# Substitutions in a minibinder against a Myxococcota peroxidase

The target was a peroxidase from Myxococcota, or possibly one domain of it: MKLTNEQVAEIVAEASKKMSDPNYSAVMVGGFVQSQTPAAQFISAHDQDLGGAESVVNVIFHCALISTFFQRSGGRTPRTLGYDDLDLAARGKPLDHLAKVQPAVADFIKTNVENTHAQELIAIIAIGFHAVS

The starting design was a minibinder of 86 residues: SDEDEEEFIELVKSYFGGFGPEELEKIVEFFRKWYRKWEEAVEKGDPEKTAKYWWALLKAFVMLLLIPDEEEVEKFLEELDELAED

In silico complex, binder last:
Amino acid sequence: MKLTNEQVAEIVAEASKKMSDPNYSAVMVGGFVQSQTPAAQFISAHDQDLGGAESVVNVIFHCALISTFFQRSGGRTPRTLGYDDLDLAARGKPLDHLAKVQPAVADFIKTNVENTHAQELIAIIAIGFHAVS
Amino acid sequence: SDEDEEEFIELVKSYFGGFGPEELEKIVEFFRKWYRKWEEAVEKGDPEKTAKYWWALLKAFVMLLLIPDEEEVEKFLEELDELAED
Repeated sequence: MKLTNEQVAEIVAEASKKMSDPNYSAVMVGGFVQSQTPAAQFISAHDQDLGGAESVVNVIFHCALISTFFQRSGGRTPRTLGYDDLDLAARGKPLDHLAKVQPAVADFIKTNVENTHAQELIAIIAIGFHAVS
Repeated sequence: SDEDEEEFIELVKSYFGGFGPEELEKIVEFFRKWYRKWEEAVEKGDPEKTAKYWWALLKAFVMLLLIPDEEEVEKFLEELDELAED
């Protein structure tokens, strides 16, 4: 199942309105970290490659938002990604792969994330979500 | 408002209630302080400070969720206070 640019834009617009409320942003990222703990730990392990804690938080934020894309499109929260899921997703060129299977999500990442290491990590998580949805 | 603040603090307690009571108290104190700074910035219509304090809250929340050892909480919150104030 492919997310459309319209679906992504609608979810982002809604989230942007709510994101200014610390309660909403905390629930979104807290929910992601609790439901996707291995993915969150995987991201955290790349803090030096990402350039520090600020970048780690930014990657987690975008992964949490992308999780919402799949949840709203599929009608259910993606299952917890395990280490095997992440290993498979990390092979080759993740962002190129994501562009083939979920072009709208790949476009979102390219538009909103500047750091190329961050783009790659987010793409890995998004491929994982695609594979289990 | 005091009701909105308390709602946020209850959310913080729900996520970090597994920490020891001393650590939880420090976490609550930190989030209450920066939530109030965020509210003040919103009320004054200061978008730069509103964004800065929003990021401080989000960063602290995520990093505490990922913290490997609760003995590091106090040091970590002190570092976050210094960064947010700059």

The site was largely helical. At one end, the target's P22 was surrounded by the binder's F8, Y35, W38 and L57. From there ran a stretch of small or nonpolar target residues, including A26, V27, G30 and V33, with polar N23 and Q34 at its edges. Binder helix 1 lay along this stretch, while helix 3 also reached the target's A53, E54, V57 and I60.

All the structures, gains, losses and ties here were computed, not measured. Each mutant was compared with the template, meaning the best design up to that point.

1. Given D4N+K59E+F61Y, the mutant was expected to fall short of the template in binding. On binder helix 3, K59 had formed a salt bridge with the target's E54. Glutamate lost that bridge and put like charges near each other, a plausible cost. The binder's Y61 still lay against target A26, and position 4 remained peripheral.

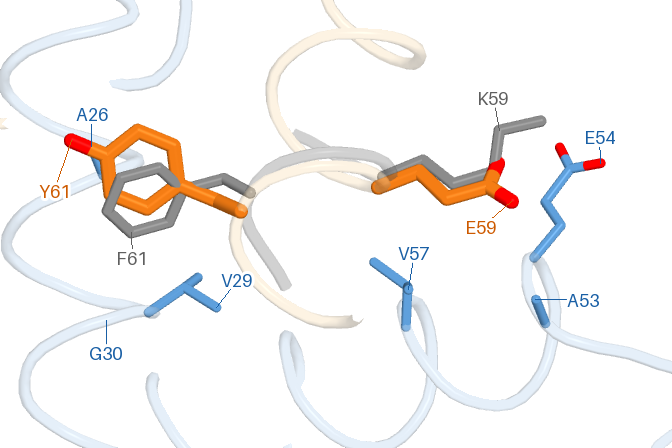
K59E+F61Y near target A26, A53, E54 and V57, with old side chains gray, new ones orange and target residues blue. These views use one predicted model apiece and draw its polar contacts as dashes; the discussion ignores those that don't recur across predictions.

2. The binder was altered by F8M+L58I+F61S, and its predicted grip loosened greatly. The binder's F8 had rested on target P22 and N23, its L58 on target S25, V29 and F61, and its own F61 on target A26. The mutant could not be placed reliably, so a loss of nonpolar packing was only a possible explanation.

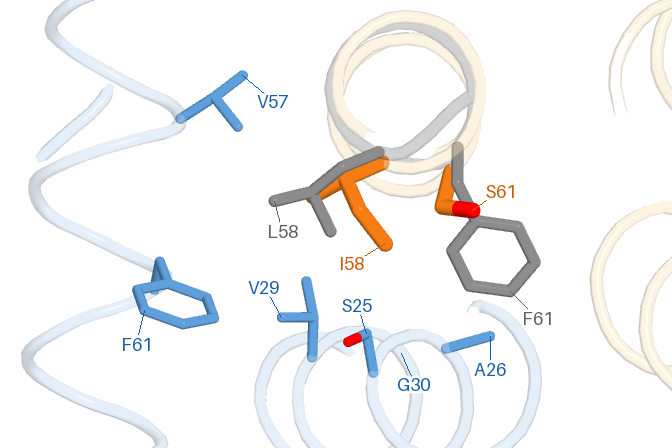
L58I+F61S with the target's S25, A26, V29 and F61.

3. Following Y15L+W55I+L65K, the binder was predicted to bind far more weakly. In the template, these positions had covered the target's G30 and Q34, V57, and V33, respectively. Two aromatic side chains were now gone and a charge had replaced a leucine, but no trustworthy model of the complex emerged to show what mattered.

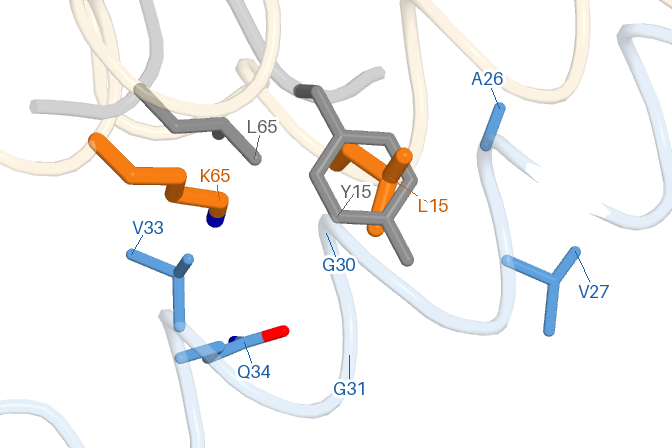
Y15L+L65K with the target's G30, V33 and Q34.

4. With L11T+Y15F+W54H, the mutant was expected to surpass the template in binding. On binder helix 1, T11 replaced leucine's packing with a hydrogen bond to target N23, and the binder's E7 bonded to N23 too. F15 extended the old tyrosine's coverage to target V27 and G31. On helix 3, H54 kept tryptophan's hydrogen bond to the target's M19 backbone and added one to S25. Better polar pairing may have helped, though no substitution could take the credit alone. All three entered the template.

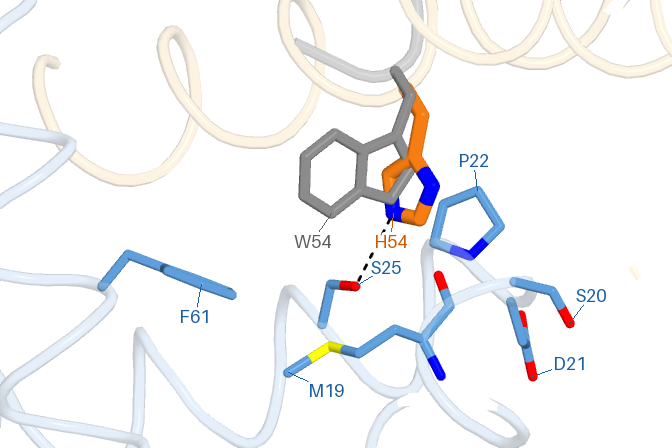
W54H beside the target's M19, S20, P22 and S25.

5. The substitutions E7Q+Y35V+H54I sharply loosened the modelled grip. The binder's Q7 touched target N23 without hydrogen bonding, and V35 on helix 2 hardly reached target P22. I54 still lay against target S20 and P22, but its hydrocarbon side chain could not reproduce histidine's bonds to M19 and S25. Any of these losses could have contributed.

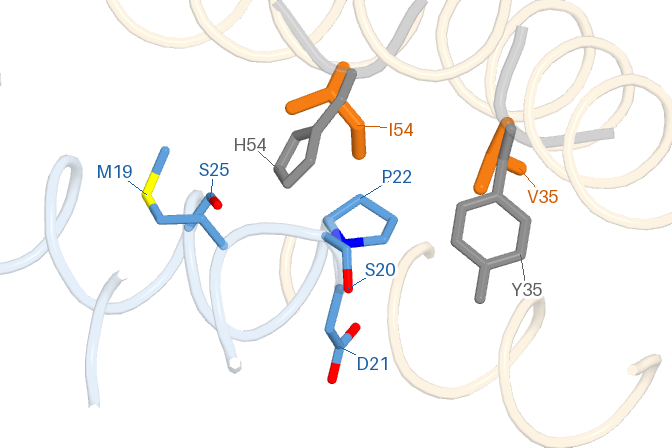
H54I+Y35V around the target's M19, S20, P22 and S25.

6. After F8L+F15N+L66M, predicted binding was much weaker. The binder's L8 only grazed target P22 and N23, while N15 traded a broad aromatic contact for a hydrogen bond to target Q34. The bonds from binder E7 and T11 to N23 also vanished. M66 settled against target S44 and I60, apparently too little to offset the losses along helix 1.

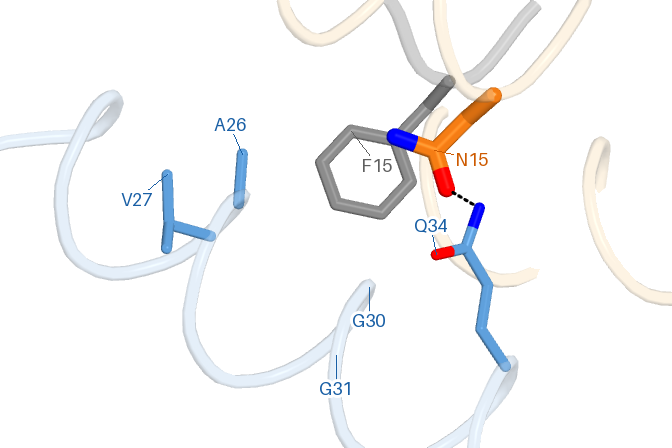
F15N beside the target's V27, G30, G31 and Q34.

7. Given F8K+L57F+F61L, the mutant was expected to fall far below the template in binding. The binder's K8 kept contact with target N23 but left P22, and binder E7 lost its hydrogen bond to N23. F57 and L61 still met target P22 and A26, respectively, although L61 no longer reached G30. A charge may have suited the proline's nonpolar surroundings poorly, but its effect was not isolated.

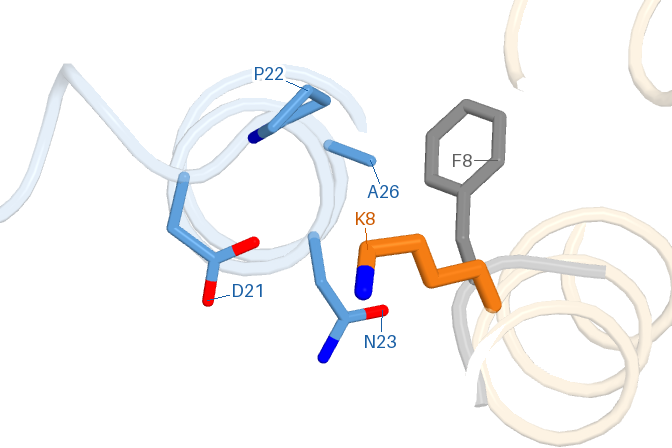
F8K near the target's P22, N23 and A26.

8. The binder was altered by F8W+L57H+K59I, and its computed grip stayed about the same. W8 shifted from target P22 toward A26 while keeping N23, and H57 remained on P22. I59 gave up the salt bridge but lay against target E54 and V57. Added nonpolar contacts from the binder's M63, L65 and L66 may have balanced the losses. The template was kept.

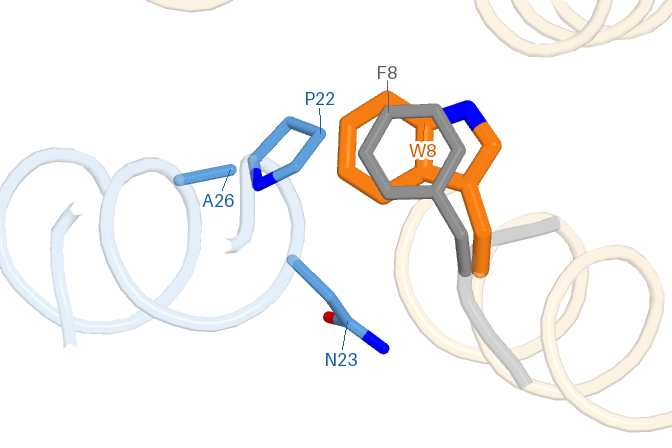
F8W beside the target's P22, N23 and A26.

9. Following F8M alone, the binder was predicted to bind about as strongly as before. Methionine retained target N23 and let go of P22, so an aromatic ring here seemed dispensable. This hinted that the second mutant's loss involved L58I or F61S, although the template had changed since then. F8M was not carried forward.

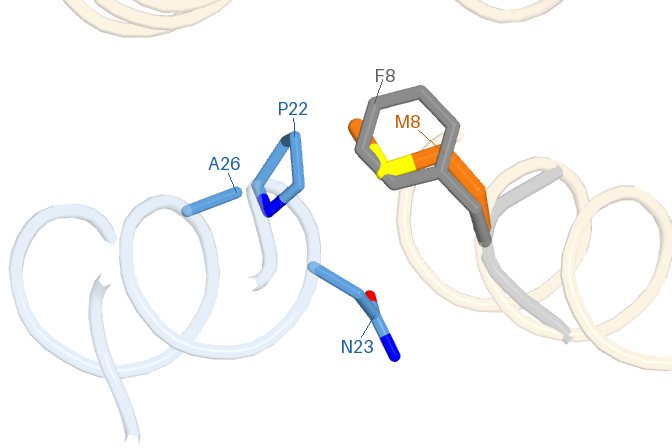
F8M beside the target's P22, N23 and A26.

10. With F15T, the mutant was expected to bind less well than the template. Phenylalanine had spread across the target's V27, G30, G31 and Q34, whereas threonine merely brushed Q34. Glycines leave a helix surface open to a broad, flat side chain, and threonine was probably too short to cover this one.

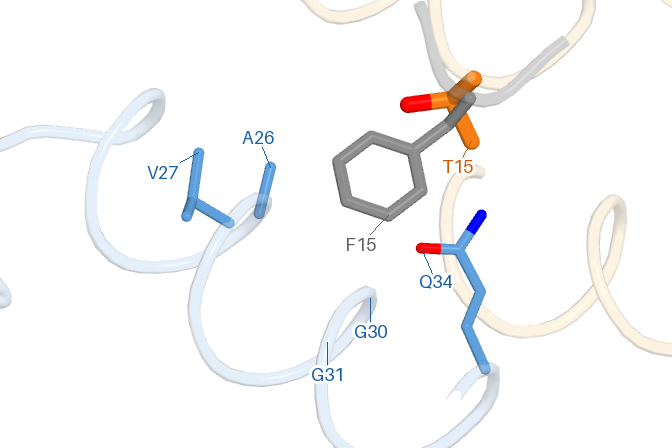
F15T facing the target's V27, G30, G31 and Q34.

11. The substitution W55K tightened the predicted grip. On binder helix 3, tryptophan had contacted target E54, V57 and N58, with a hydrogen bond to E54, yet lysine found no lasting partner. The binder's L58 shifted from target V29 and F61 to A26 and V57. Binder F15 gained a backbone hydrogen bond with target Q34, while binder H54 lost its bond to M19. These contacts did not clearly explain the gain, though a positive charge near acidic E54 may have helped. K55 joined the template.

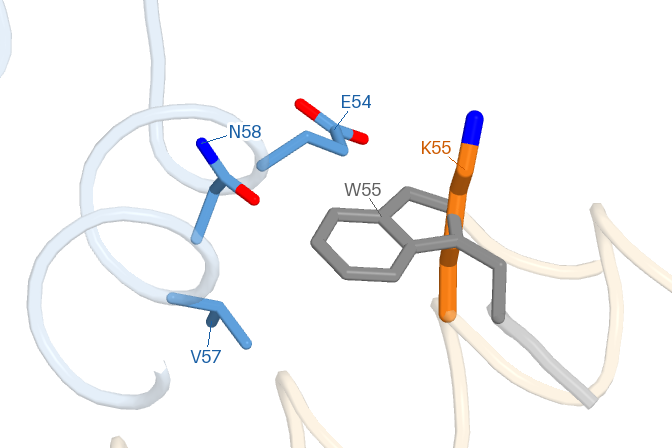
W55K near the target's E54, V57 and N58.

12. After Y35F, modelled binding was essentially unchanged. Either ring, projecting from binder helix 2, rested on the target's P22, which suggested that tyrosine's hydroxyl added little. The template stayed as it was.

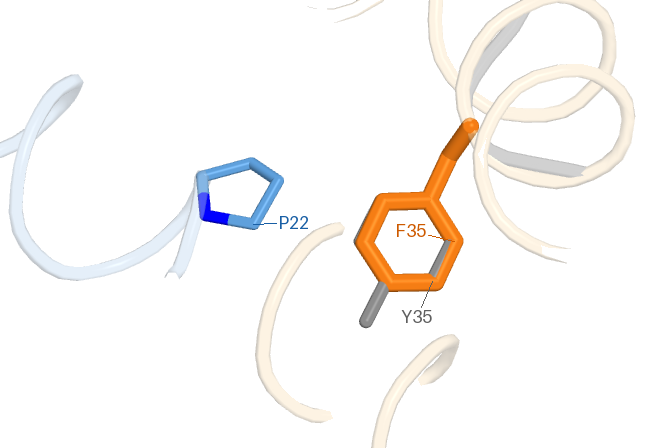
Y35F beside the target's P22.

13. Given F8Q+K59S+L66F, the mutant was expected to bind far less well than the template. The binder's Q8 bonded to the backbone of target N23 but left P22, and S59 lost lysine's contact with target A53. F66 reached beyond target V33 and A40 to Q41 and S44, while binder F15 lost target V27 and its backbone bond with Q34. The larger ring may have disturbed the fit, but the two polar replacements could equally have been responsible.

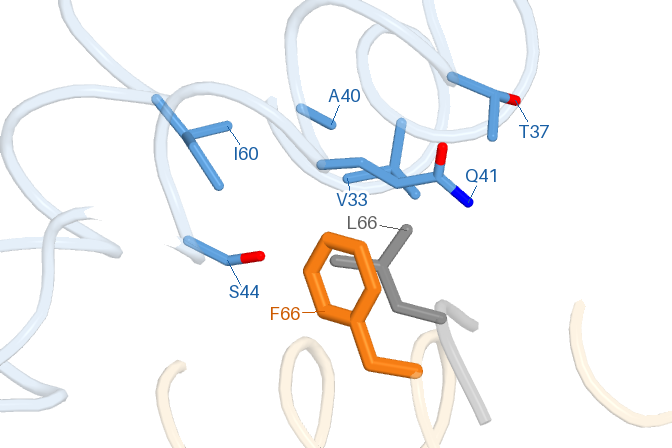
L66F among the target's V33, A40, Q41 and S44.

14. The binder was altered by K59W, which left its predicted grip much as it was. Tryptophan kept target A53 and added V56 and V57, but the binder's V62 lost its own contact with V57. The added bulk seemed to redistribute packing without improving it, and was not retained.

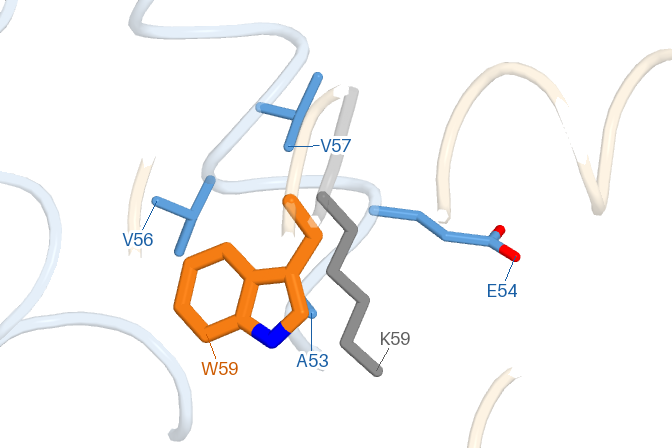
K59W beside the target's A53, E54, V56 and V57.

15. Following Y35F+K59I+F61I, the binder was predicted to bind more strongly. I59 covered target A53, E54 and V57, where lysine had met only A53. The binder's I61 stayed on target A26, and F35 on P22. Since Y35F alone had been neutral, the helix 3 isoleucines were the likelier contributors, perhaps by fitting compactly against the target's small nonpolar residues. Neither was tested alone, and all three substitutions entered the template.

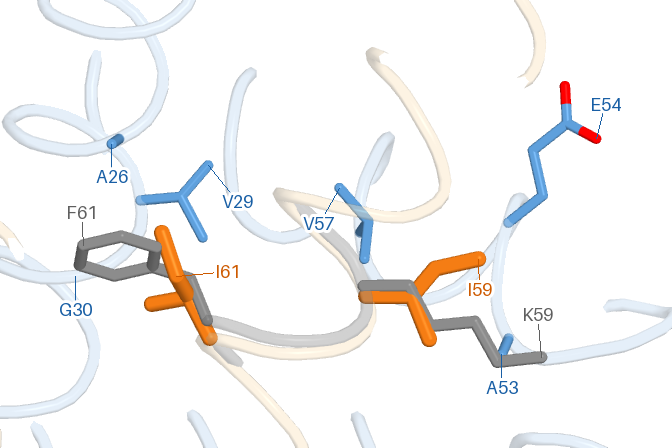
K59I+F61I with the target's A26, A53, E54 and V57.

16. With W38F+E39Q+L65G, the mutant was expected to roughly equal the template in binding. On binder helix 2, F38 preserved the contact with target P22, and position 39 had no stable partner before or after. G65 surrendered most of leucine's contact with target G30, V33 and Q34, but the binder's V62 picked up V29 and V33, possibly compensating. None of these substitutions was kept.

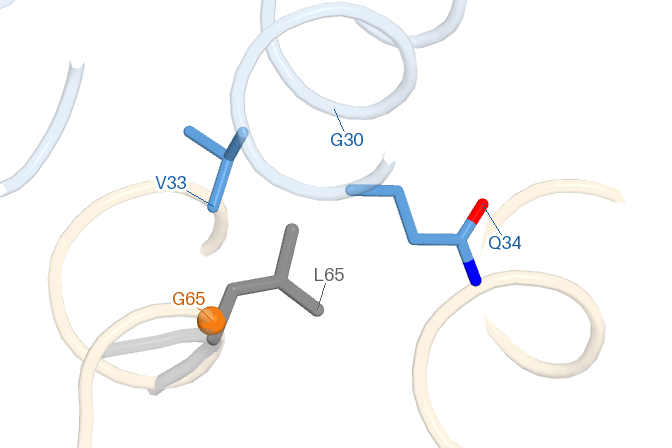
L65G opposite the target's G30, V33 and Q34.

17. The substitutions H54N+V62A+L66F greatly loosened the computed grip. The binder's N54 bonded to the backbone of target M19 but lacked histidine's bond to S25. A62 lost valine's close fit against target V57 and I60, and binder I59 came away from A53 and V57. F66 again touched more of the target, but thinner packing along the middle of helix 3 may have outweighed that.

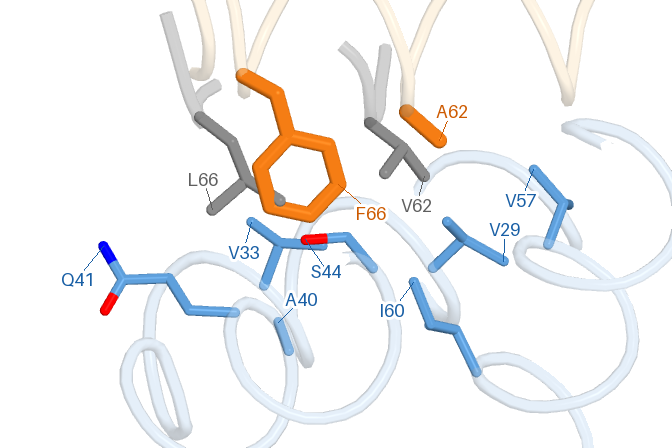
L66F+V62A near the target's V33, A40, S44, V57 and I60.

18. After W38F+K55H+L58Y, predicted binding was far weaker. In this template the binder's K55 formed a salt bridge with target E54, which H55 replaced with a hydrogen bond. Y58 brought a larger, more polar side chain into the interface and exchanged target A26 for V29. F38 still met target P22 and had been tolerated in mutant 16, so suspicion fell mainly on the helix 3 changes.

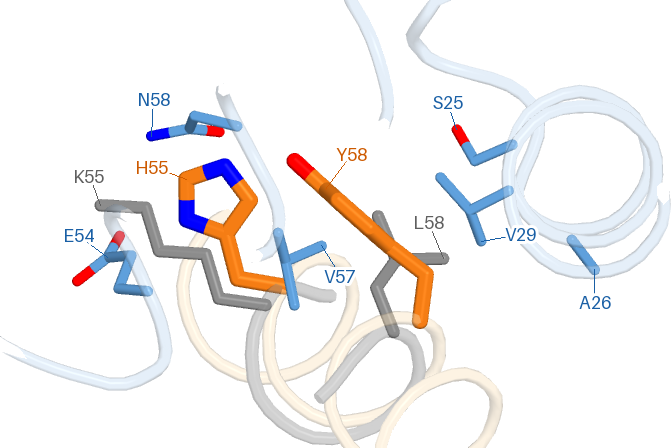
L58Y+K55H with the target's S25, A26, V29, E54 and V57.

19. Given L65V, the mutant was expected to bind about as well as the template. The shorter valine kept target V33 but no longer reached G30 or Q34. Like the earlier glycine, it suggested that binder position 65 did not need leucine's full reach. The template was retained.

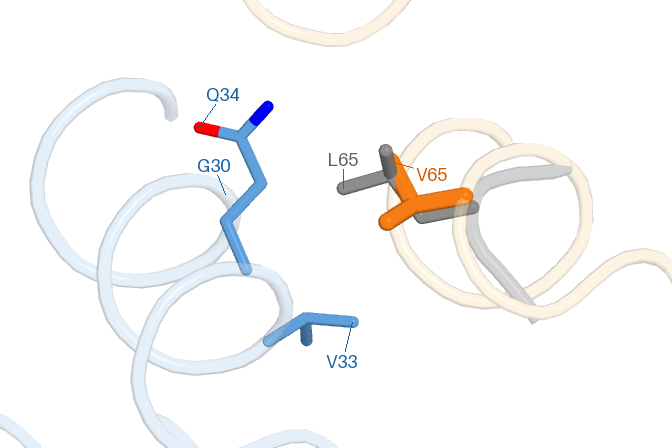
L65V beside the target's G30, V33 and Q34.

The best design overall was mutant 15, which carried L11T+Y15F+Y35F+W54H+W55K+K59I+F61I and was predicted to bind far better than the start, with a confidently modelled interface: SDEDEEEFIETVKSFFGGFGPEELEKIVEFFRKWFRKWEEAVEKGDPEKTAKYHKALLIAIVMLLLIPDEEEVEKFLEELDELAED

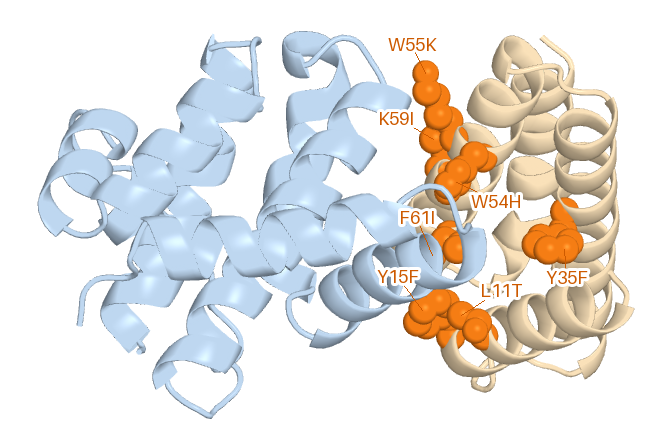
The final complex, with the target pale blue, the binder pale orange and side chains that differ from the start as orange spheres.

So what did this target want from a binder? Along binder helix 1, the predictions favored a phenylalanine at 15 over the open surface around target G30, with E7 and T11 hydrogen bonding to target N23. Around target P22, they favored aromatic rings at binder positions 35 and 38, and a histidine at 54 that could also bond to target S25. Along helix 3, they favored lysine at 55 near the target's E54, followed by aliphatic side chains, L58, I59, I61, V62 and L66, against the target's alanines, valines and I60. Binder positions 8 and 65 tolerated some changes in size.

The predictions argued most directly against a small polar residue at binder position 15. Other things to avoid appeared only in combinations, and so were less certain: an acid at 59, lysine at 8 or 65, tyrosine at 58, much smaller side chains at 35, 61 or 62, a longer or bulkier one at 66, and a residue at 54 unable to hydrogen bond.